The target is a RidA family protein.

Target sequence: MIERQQTKQRMSRIVKHNGTIYLCGQVCADATKDITEQTQTMLDKVDELLIEAGSSRTSILSATIYVKSMAEHFAAMNAVWDAWIPEGHAPARACVEASMAREALLVEISVIAAEN

Starting binder sequence: RLSLEEKFRRAVERFFEDADTEFRKLREKGGATDADVAAVERIMAIRAESLVASIRRMIERHRSR

Modelled complex:
């Protein structure tokens, strides 16, 4: 049984199947801000969807982080990420450079989590 | 399905836990500088704005149902 929450024309924000939760890509609240603020508000939005889906940061299985420029953004993004991840519960993570849907976006994340 | 009240509770609890974590880090550093305090203040201000925005979105989604 596939359950979809907050479904729009192009995507669902939450998809659940067999105890696994797939979140749509999350980006910052305000793309005019620097990488630190973009990362923090992006992760706050992940928290919101995890709550909505019945999950938590400790239940994240996989995280793929896309940054606009590895050279410019990786260190500051990681500073926010390291503070956000609960000790001992880091997910399987990849971080890669990519062009995102809007020029001002510096970071995006794709999260897969387990149901609590 | 979580009720609106339960979603609010979890969001507020997460904010509180994050604040505790930030203040614990300052305490463990021993001799926190003005720059250290300012960095925590900046991050917590961002988190507070995120909390308000999240609560607003939760209300909007609930009322749209």
């Amino acid at each position: 049984m596939i359950e979809r929450q907050q479904t729009k024309q192009r995507m669902s924000r939450i998809v659940k199947h067999n105890g696994t939760i797939y979140l749509c890509g999350q980006v910052c609240a305000d793309a005019t801000k620097d990488i630190t603020e973009q990362t923090q508000t992006m992760l706050d939005k992940v928290d919101e969807l995890l709550i909505e889906a019945g999950s938590s940061r400790t239940s994240i299985l996989s995280a793929t982080i896309y940054v606009k420029s590895m050279a410019e953004h990786f260190a500051a993004m990681n500073a926010v990420w390291d503070a956000w991840i609960p000790e001992g519960h880091a997910p399987a993570r990849a971080c890669v450079e990519a062009s995102m849907a809007r020029e001002a976006l510096l970071v995006e994340i794709s999260v897969i989590a387990a149901e609590n | 399905r979580l009720s609106l009240e339960e979603k609010f509770r979890r969001a507020v609890e997460r904010f509180f836990e994050d604040a505790d974590t930030e203040f614990r880090k300052l305490r463990e550093k021993g001799g926190a500088t003005d720059a250290d305090v300012a960095a925590v203040e900046r991050i917590m201000a961002i988190r507070a704005e995120s909390l308000v925005a999240s609560i607003r979105r939760m209300i909007e989604r609930h009322r749209s149902r």

All structures and effects on binding described here are a model's predictions, not measurements.

The first variant carries A11L, in helix 1 of the binder, and gives a predicted gain over the starting design. Ala11 only grazes the target's Ile51, whereas the longer leucine packs against it, and the binder's Met58 gains a contact with the target's Glu52. Fuller coverage of the hydrophobic Ile51 side chain is the likely benefit. This variant becomes the current lead.

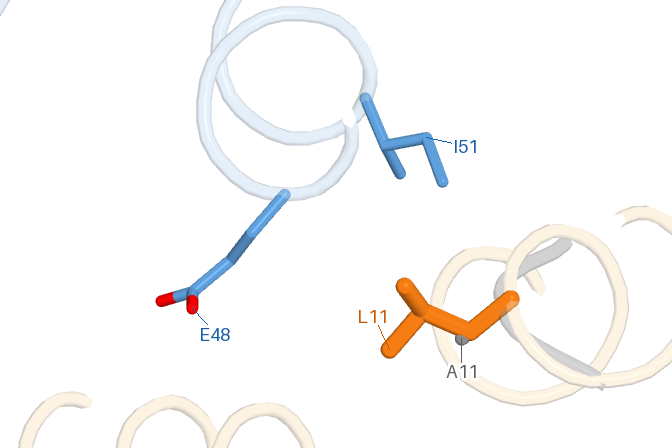
A11L is shown with target residues Glu48 and Ile51, with the old side chain in gray, the new one in orange and the target's residues in blue. Only one of the repeated predictions is pictured each time, with dashes for its possible hydrogen bonds; only those that persist from model to model count as bonds in the text.

Combining A39R and I46V in helix 2 produces a large predicted loss against the current lead. Ala39 has no stable contact with the target, while Ile46 rests against the target's Glu37 and Gln40. The model cannot place the altered binder with confidence, so its contacts are unknown. Valine may be too short to preserve the packing, but its effect cannot be separated from that of the added arginine.

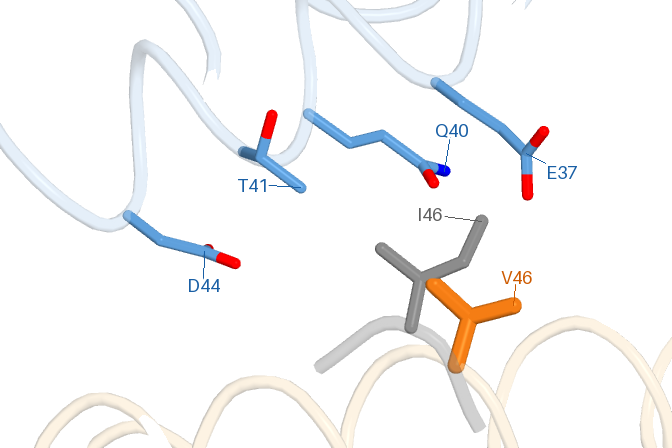
I46V is shown with target residues Glu37, Gln40, Thr41 and Asp44.

With R61K, near the end of helix 2, the binder is far less likely to bind, by the model. Arg61 lies against the target's Gln6 and forms salt bridges with its Glu48 and Glu52, despite the nearby positive charge of target Arg13. No reliable pose emerges for the lysine variant. Since the charge is conserved, the site probably depends on arginine's reach and its broad guanidinium group, which can engage neighboring carboxylates together.

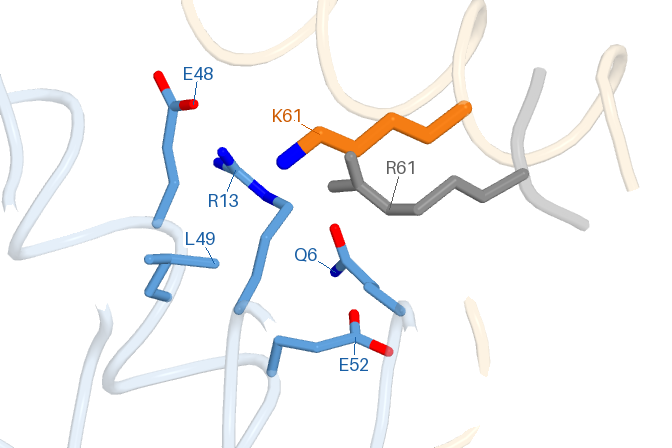
R61K is shown among target residues Gln6, Arg13, Glu48, Leu49 and Glu52.

K25I, in helix 1, is predicted to be neutral. Lys25 makes only marginal contact with the target's Ala83, and isoleucine finds no steady partner. Elsewhere, the binder's Arg47 loses its packing and salt bridge with target Asp44 but also moves clear of the like-charged target Arg57, effects that may offset each other. The change is not carried forward.

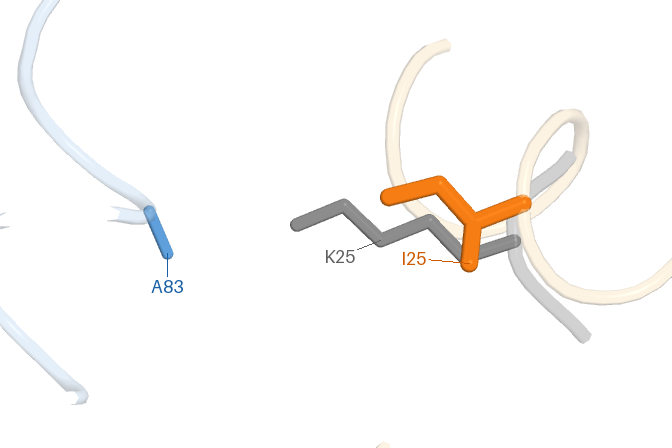
K25I is shown with target residue Ala83.

The L11I variant scores far below the current lead. Isoleucine keeps the contact that leucine makes with the target's Ile51 and adds one with its Glu48. However, the target's Glu52 loses both the packing of binder Met58 and the salt bridge from binder Arg61. Branching close to the backbone may alter how the helices sit on the target, suggesting that shape matters at position 11 as well as hydrophobicity.

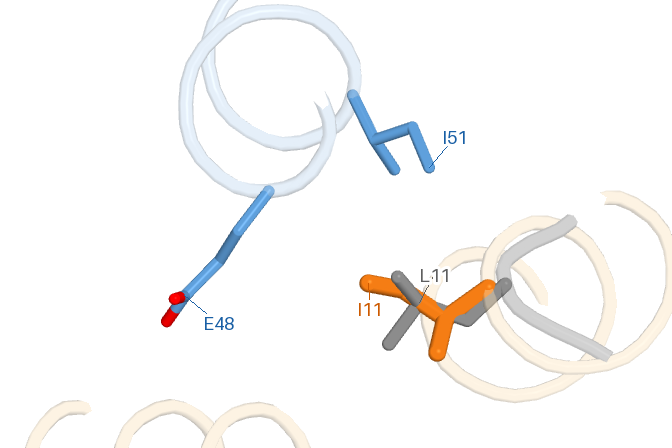
L11I is shown beside target residues Glu48 and Ile51.

Together, L2V in the N-terminal loop and R47M in helix 2 are predicted to be strongly deleterious. Leu2 only brushes the target's Ile51, whereas Arg47 packs against the target's Gln40 and Asp44 and pairs with the charge of the latter. The variant's placement is too uncertain to assign contacts. Methionine cannot form that salt bridge, making R47M the more plausible cause, although neither change is tested alone.

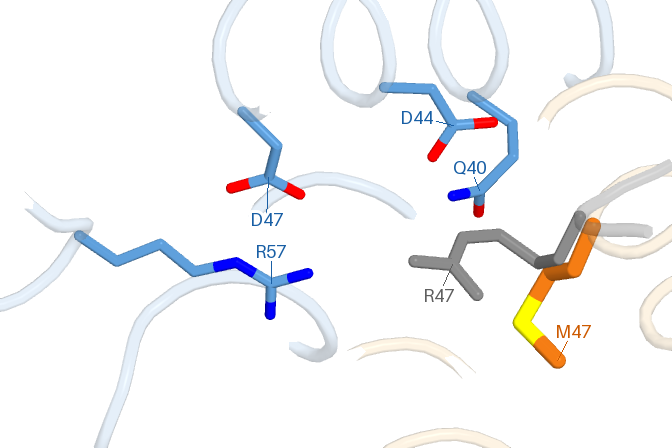
R47M is shown with target residues Gln40, Asp44, Asp47 and Arg57.

I46N, in helix 2, brings a large predicted loss. Isoleucine's packing against the target's Glu37 and Gln40 disappears, and asparagine makes no lasting contact in its place. A turn away, the binder's Arg42 loses its salt bridges with target Asp34 and Glu37. Glutamate and glutamine have nonpolar stems that can support a hydrophobic side chain, and this packing appears to hold the early part of helix 2 in place.

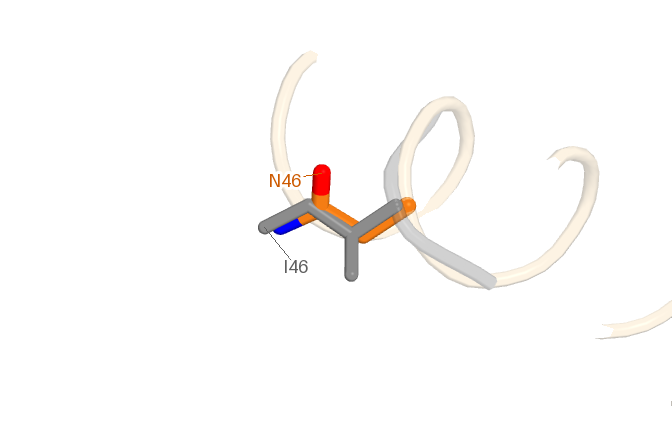
I46N is shown with the earlier binder superimposed on the variant's pose and no target residues drawn.

A variant pairing K7V with R14W, both in helix 1, is much less likely to bind, by the model. In the current lead, Lys7 lies along the target's Ile51 and Glu52 and forms a salt bridge with the latter, while Arg14 rests against the target's Arg57 despite their like charges. The model finds no dependable arrangement for the new complex. The loss of lysine's charge, the bulk of tryptophan, or both could be responsible.

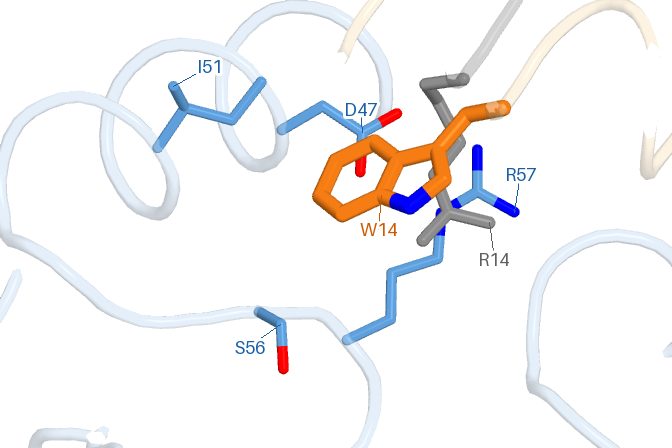
R14W is shown with target residues Asp47, Ile51, Ser56 and Arg57.

I46Y puts the binder far below the current lead in the model's ranking. Tyrosine retains packing against the target's Gln40 and adds a hydrogen bond to its Asp44, but gives up the contact with its Glu37. As with asparagine, the binder's Arg42 loses its salt bridges to target Asp34 and Glu37. A large aromatic ring thus seems no better able than a small polar group to seat this part of the helix.

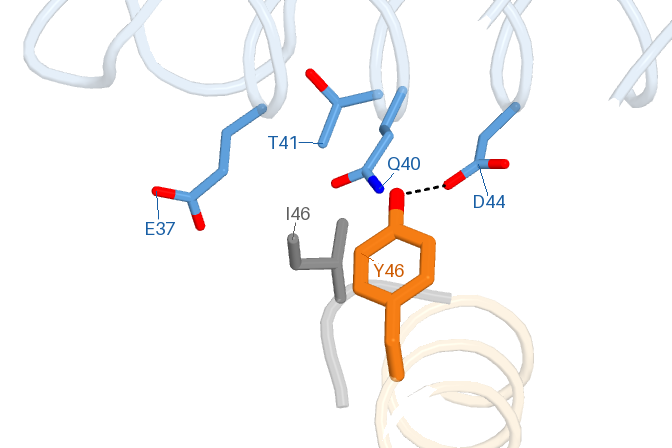
I46Y is shown among target residues Glu37, Gln40, Thr41 and Asp44.

The helix 1 change D18Y is predicted to be strongly deleterious. Asp18 forms a salt bridge with the target's Arg57, although it also sits near the like-charged target Asp47. Tyrosine instead hydrogen bonds to target Asp44 and Arg57. The binder's Arg14 gains a salt bridge with target Asp47, but its Arg42 again separates from target Asp34 and Glu37. The new bonds apparently do not make up for the lost charge pairs.

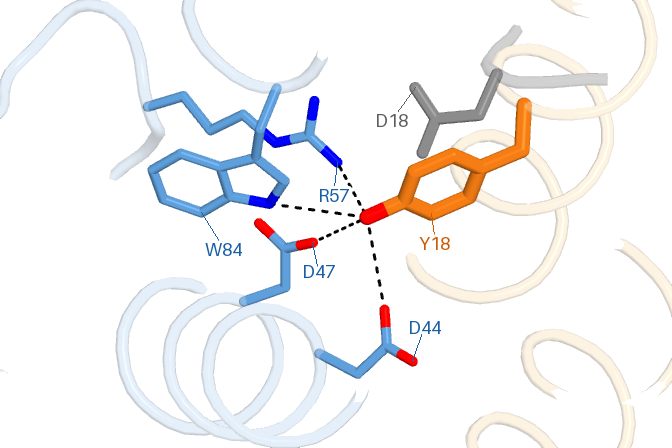
D18Y is shown with target residues Asp44, Asp47, Arg57 and Trp84.

A large predicted loss follows from S54N, in helix 2. Ser54 packs against the target's Glu48 and hydrogen bonds to it. Asparagine keeps the packing but bonds to the backbone of target Asp44 instead. The binder's Arg57 loses its salt bridge with Glu48 and approaches the positive target Lys45, while the binder's Met58 shifts from target Glu52 to Glu48. Serine's small hydroxyl probably suits this closely packed polar network better than a longer amide.

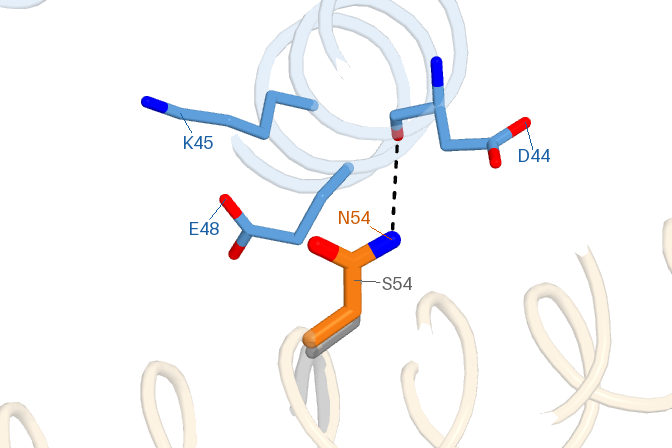
S54N is shown beside target residues Asp44, Lys45 and Glu48.

E22R, in helix 1, is predicted to be beneficial. Glu22 has no persistent target contact, and arginine only skims the target's Gln40 and Ala83, so direct contacts explain little. The gain may come from removing a negative charge facing a largely acidic surface, or from the accompanying retreat of binder Arg14 from the like-charged target Arg57. The current lead now carries A11L and E22R.

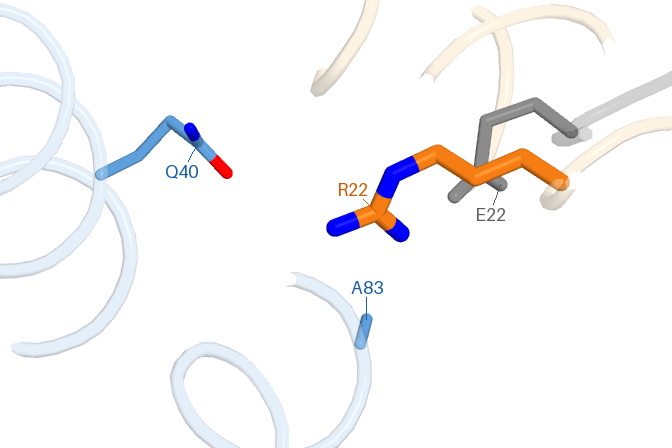
E22R is shown with target residues Gln40 and Ala83.

With F8I and R14L added in helix 1, the binder scores above the current lead. Position 8 has no steady target contact as either phenylalanine or isoleucine. Arg14 by now scarcely reaches the target's Arg57, whereas leucine packs against both that residue and target Asp47. Better packing without charge repulsion is a reasonable explanation, although a contribution from F8I cannot be excluded. Both changes join the current lead.

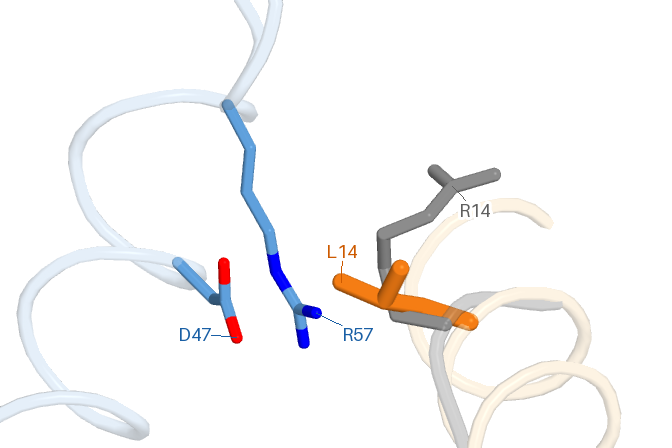
R14L is shown beside target residues Asp47 and Arg57.

R10N and R22M together, both in helix 1, leave predicted binding essentially unchanged. Asn10 lies against the target's Ile51 as Arg10 does, and Met22 gives up arginine's faint contacts with target Gln40 and Ala83. Unless the changes cancel each other, neither arginine is essential, which would fit the idea that E22R helps mainly by removing glutamate. The current lead is retained.

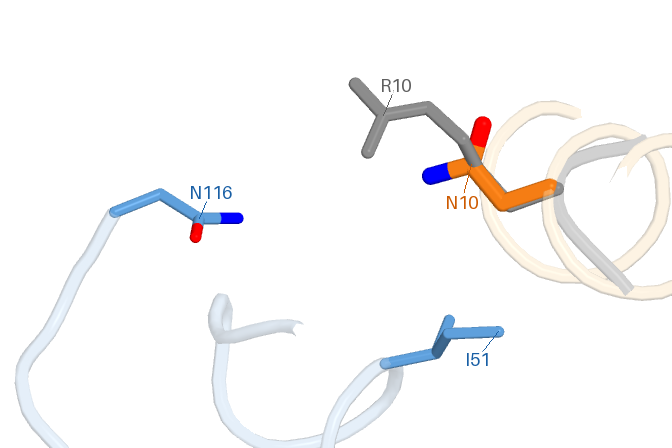
R10N is shown with target residues Ile51 and Asn116.

The variant with L2Y in the N-terminal loop and M58I in helix 2 scores about level with the current lead. Where Leu2 hardly reaches the target, tyrosine packs against target Ile51 and Gly54 and hydrogen bonds to target Asn116. Position 58 trades packing on target Glu52 for Glu48, and the binder's Arg1 loses its salt bridge with target Glu3. These gains and losses may balance, or each may matter little. Neither change is kept.

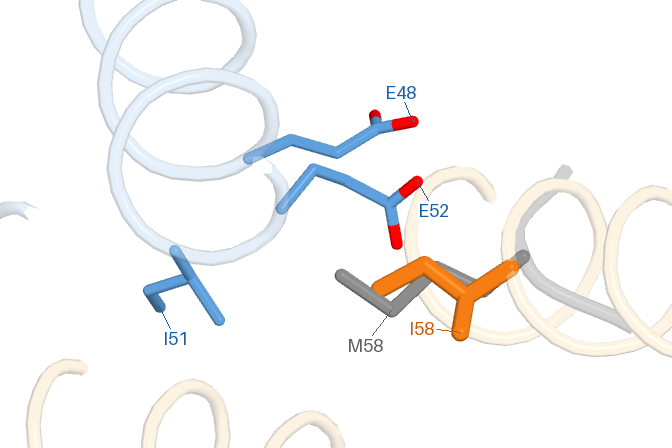
M58I is shown among target residues Glu48, Ile51 and Glu52.

On its own, L2A is predicted to be neutral. Shortening the side chain removes a glancing contact with the target's Ile51, so this loop position seems to contribute little. That tolerance also points toward R47M as the source of the earlier predicted loss with L2V. The current lead keeps Leu2.

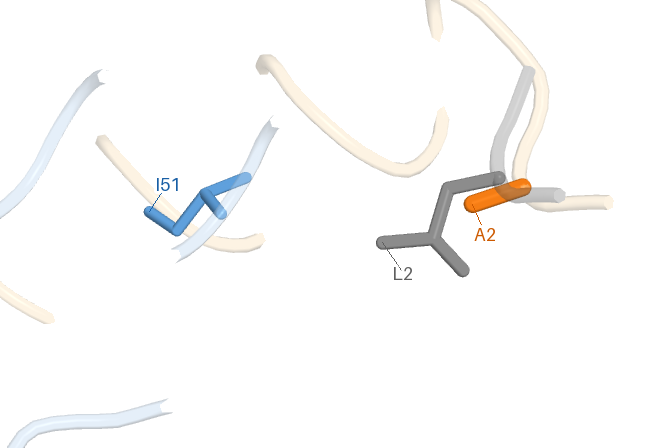
L2A is shown with target residue Ile51.

Combining R42Q and I46N in helix 2 gives a large predicted loss. Arg42's salt bridges with target Asp34 and Glu37 vanish along with Ile46's packing against target Glu37 and Gln40, and neither replacement holds a contact. The binder's Ser50 also loses its hydrogen bond to target Asp44, and its Leu14 leaves target Arg57. Because I46N alone is strongly deleterious by the model in an earlier lead, the separate cost of R42Q is unknown.

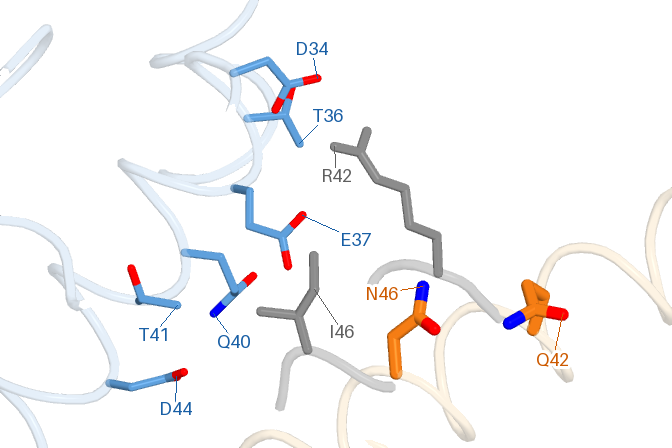
R42Q and I46N are shown with target residues Asp34, Thr36, Glu37, Gln40, Thr41 and Asp44.

The best design overall carries F8I, A11L, R14L and E22R. It scores far above the starting design, and its interface is predicted with confidence.

Final binder sequence: RLSLEEKIRRLVELFFEDADTRFRKLREKGGATDADVAAVERIMAIRAESLVASIRRMIERHRSR

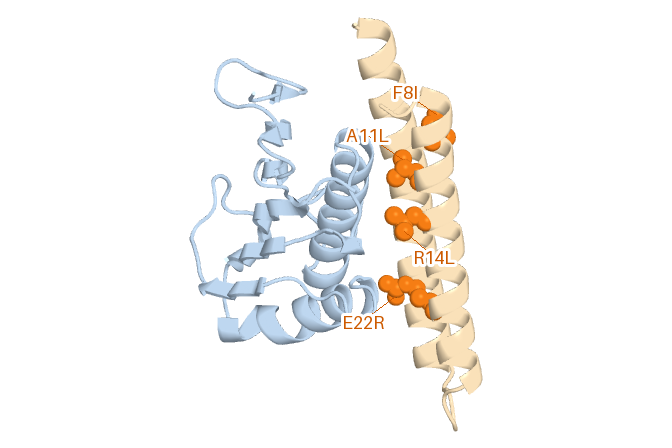
The whole final complex is shown with the target in pale blue, the binder in pale orange and the side chains that differ from the start as orange spheres.

The predictions favor a binder that meets this target's acidic helix with arginines, small hydroxyl groups and closely fitted aliphatic side chains. On helix 2, Arg42 pairs with target Asp34 and Glu37, Arg47 with target Asp44, Arg57 with target Glu48, and Arg61 with target Glu48 and Glu52. Between them, Ile46 packs against target Glu37 and Gln40, while Ser50 and Ser54 hydrogen bond to target Asp44 and Glu48, respectively. On helix 1, the favored pattern places Leu11 on target Ile51 and Leu14 against target Asp47 and Arg57, flanked by salt bridges from Lys7 to target Glu52 and from Asp18 to target Arg57.

Binder positions 2, 10 and 25 appear more tolerant, and position 22 seems best without a negative charge. The predictions disfavor asparagine or tyrosine at position 46, tyrosine at 18 and asparagine at 54, even where these form new hydrogen bonds. They also disfavor the seemingly conservative isoleucine at 11 and lysine at 61, where matching hydrophobicity or charge appears insufficient without a matching shape.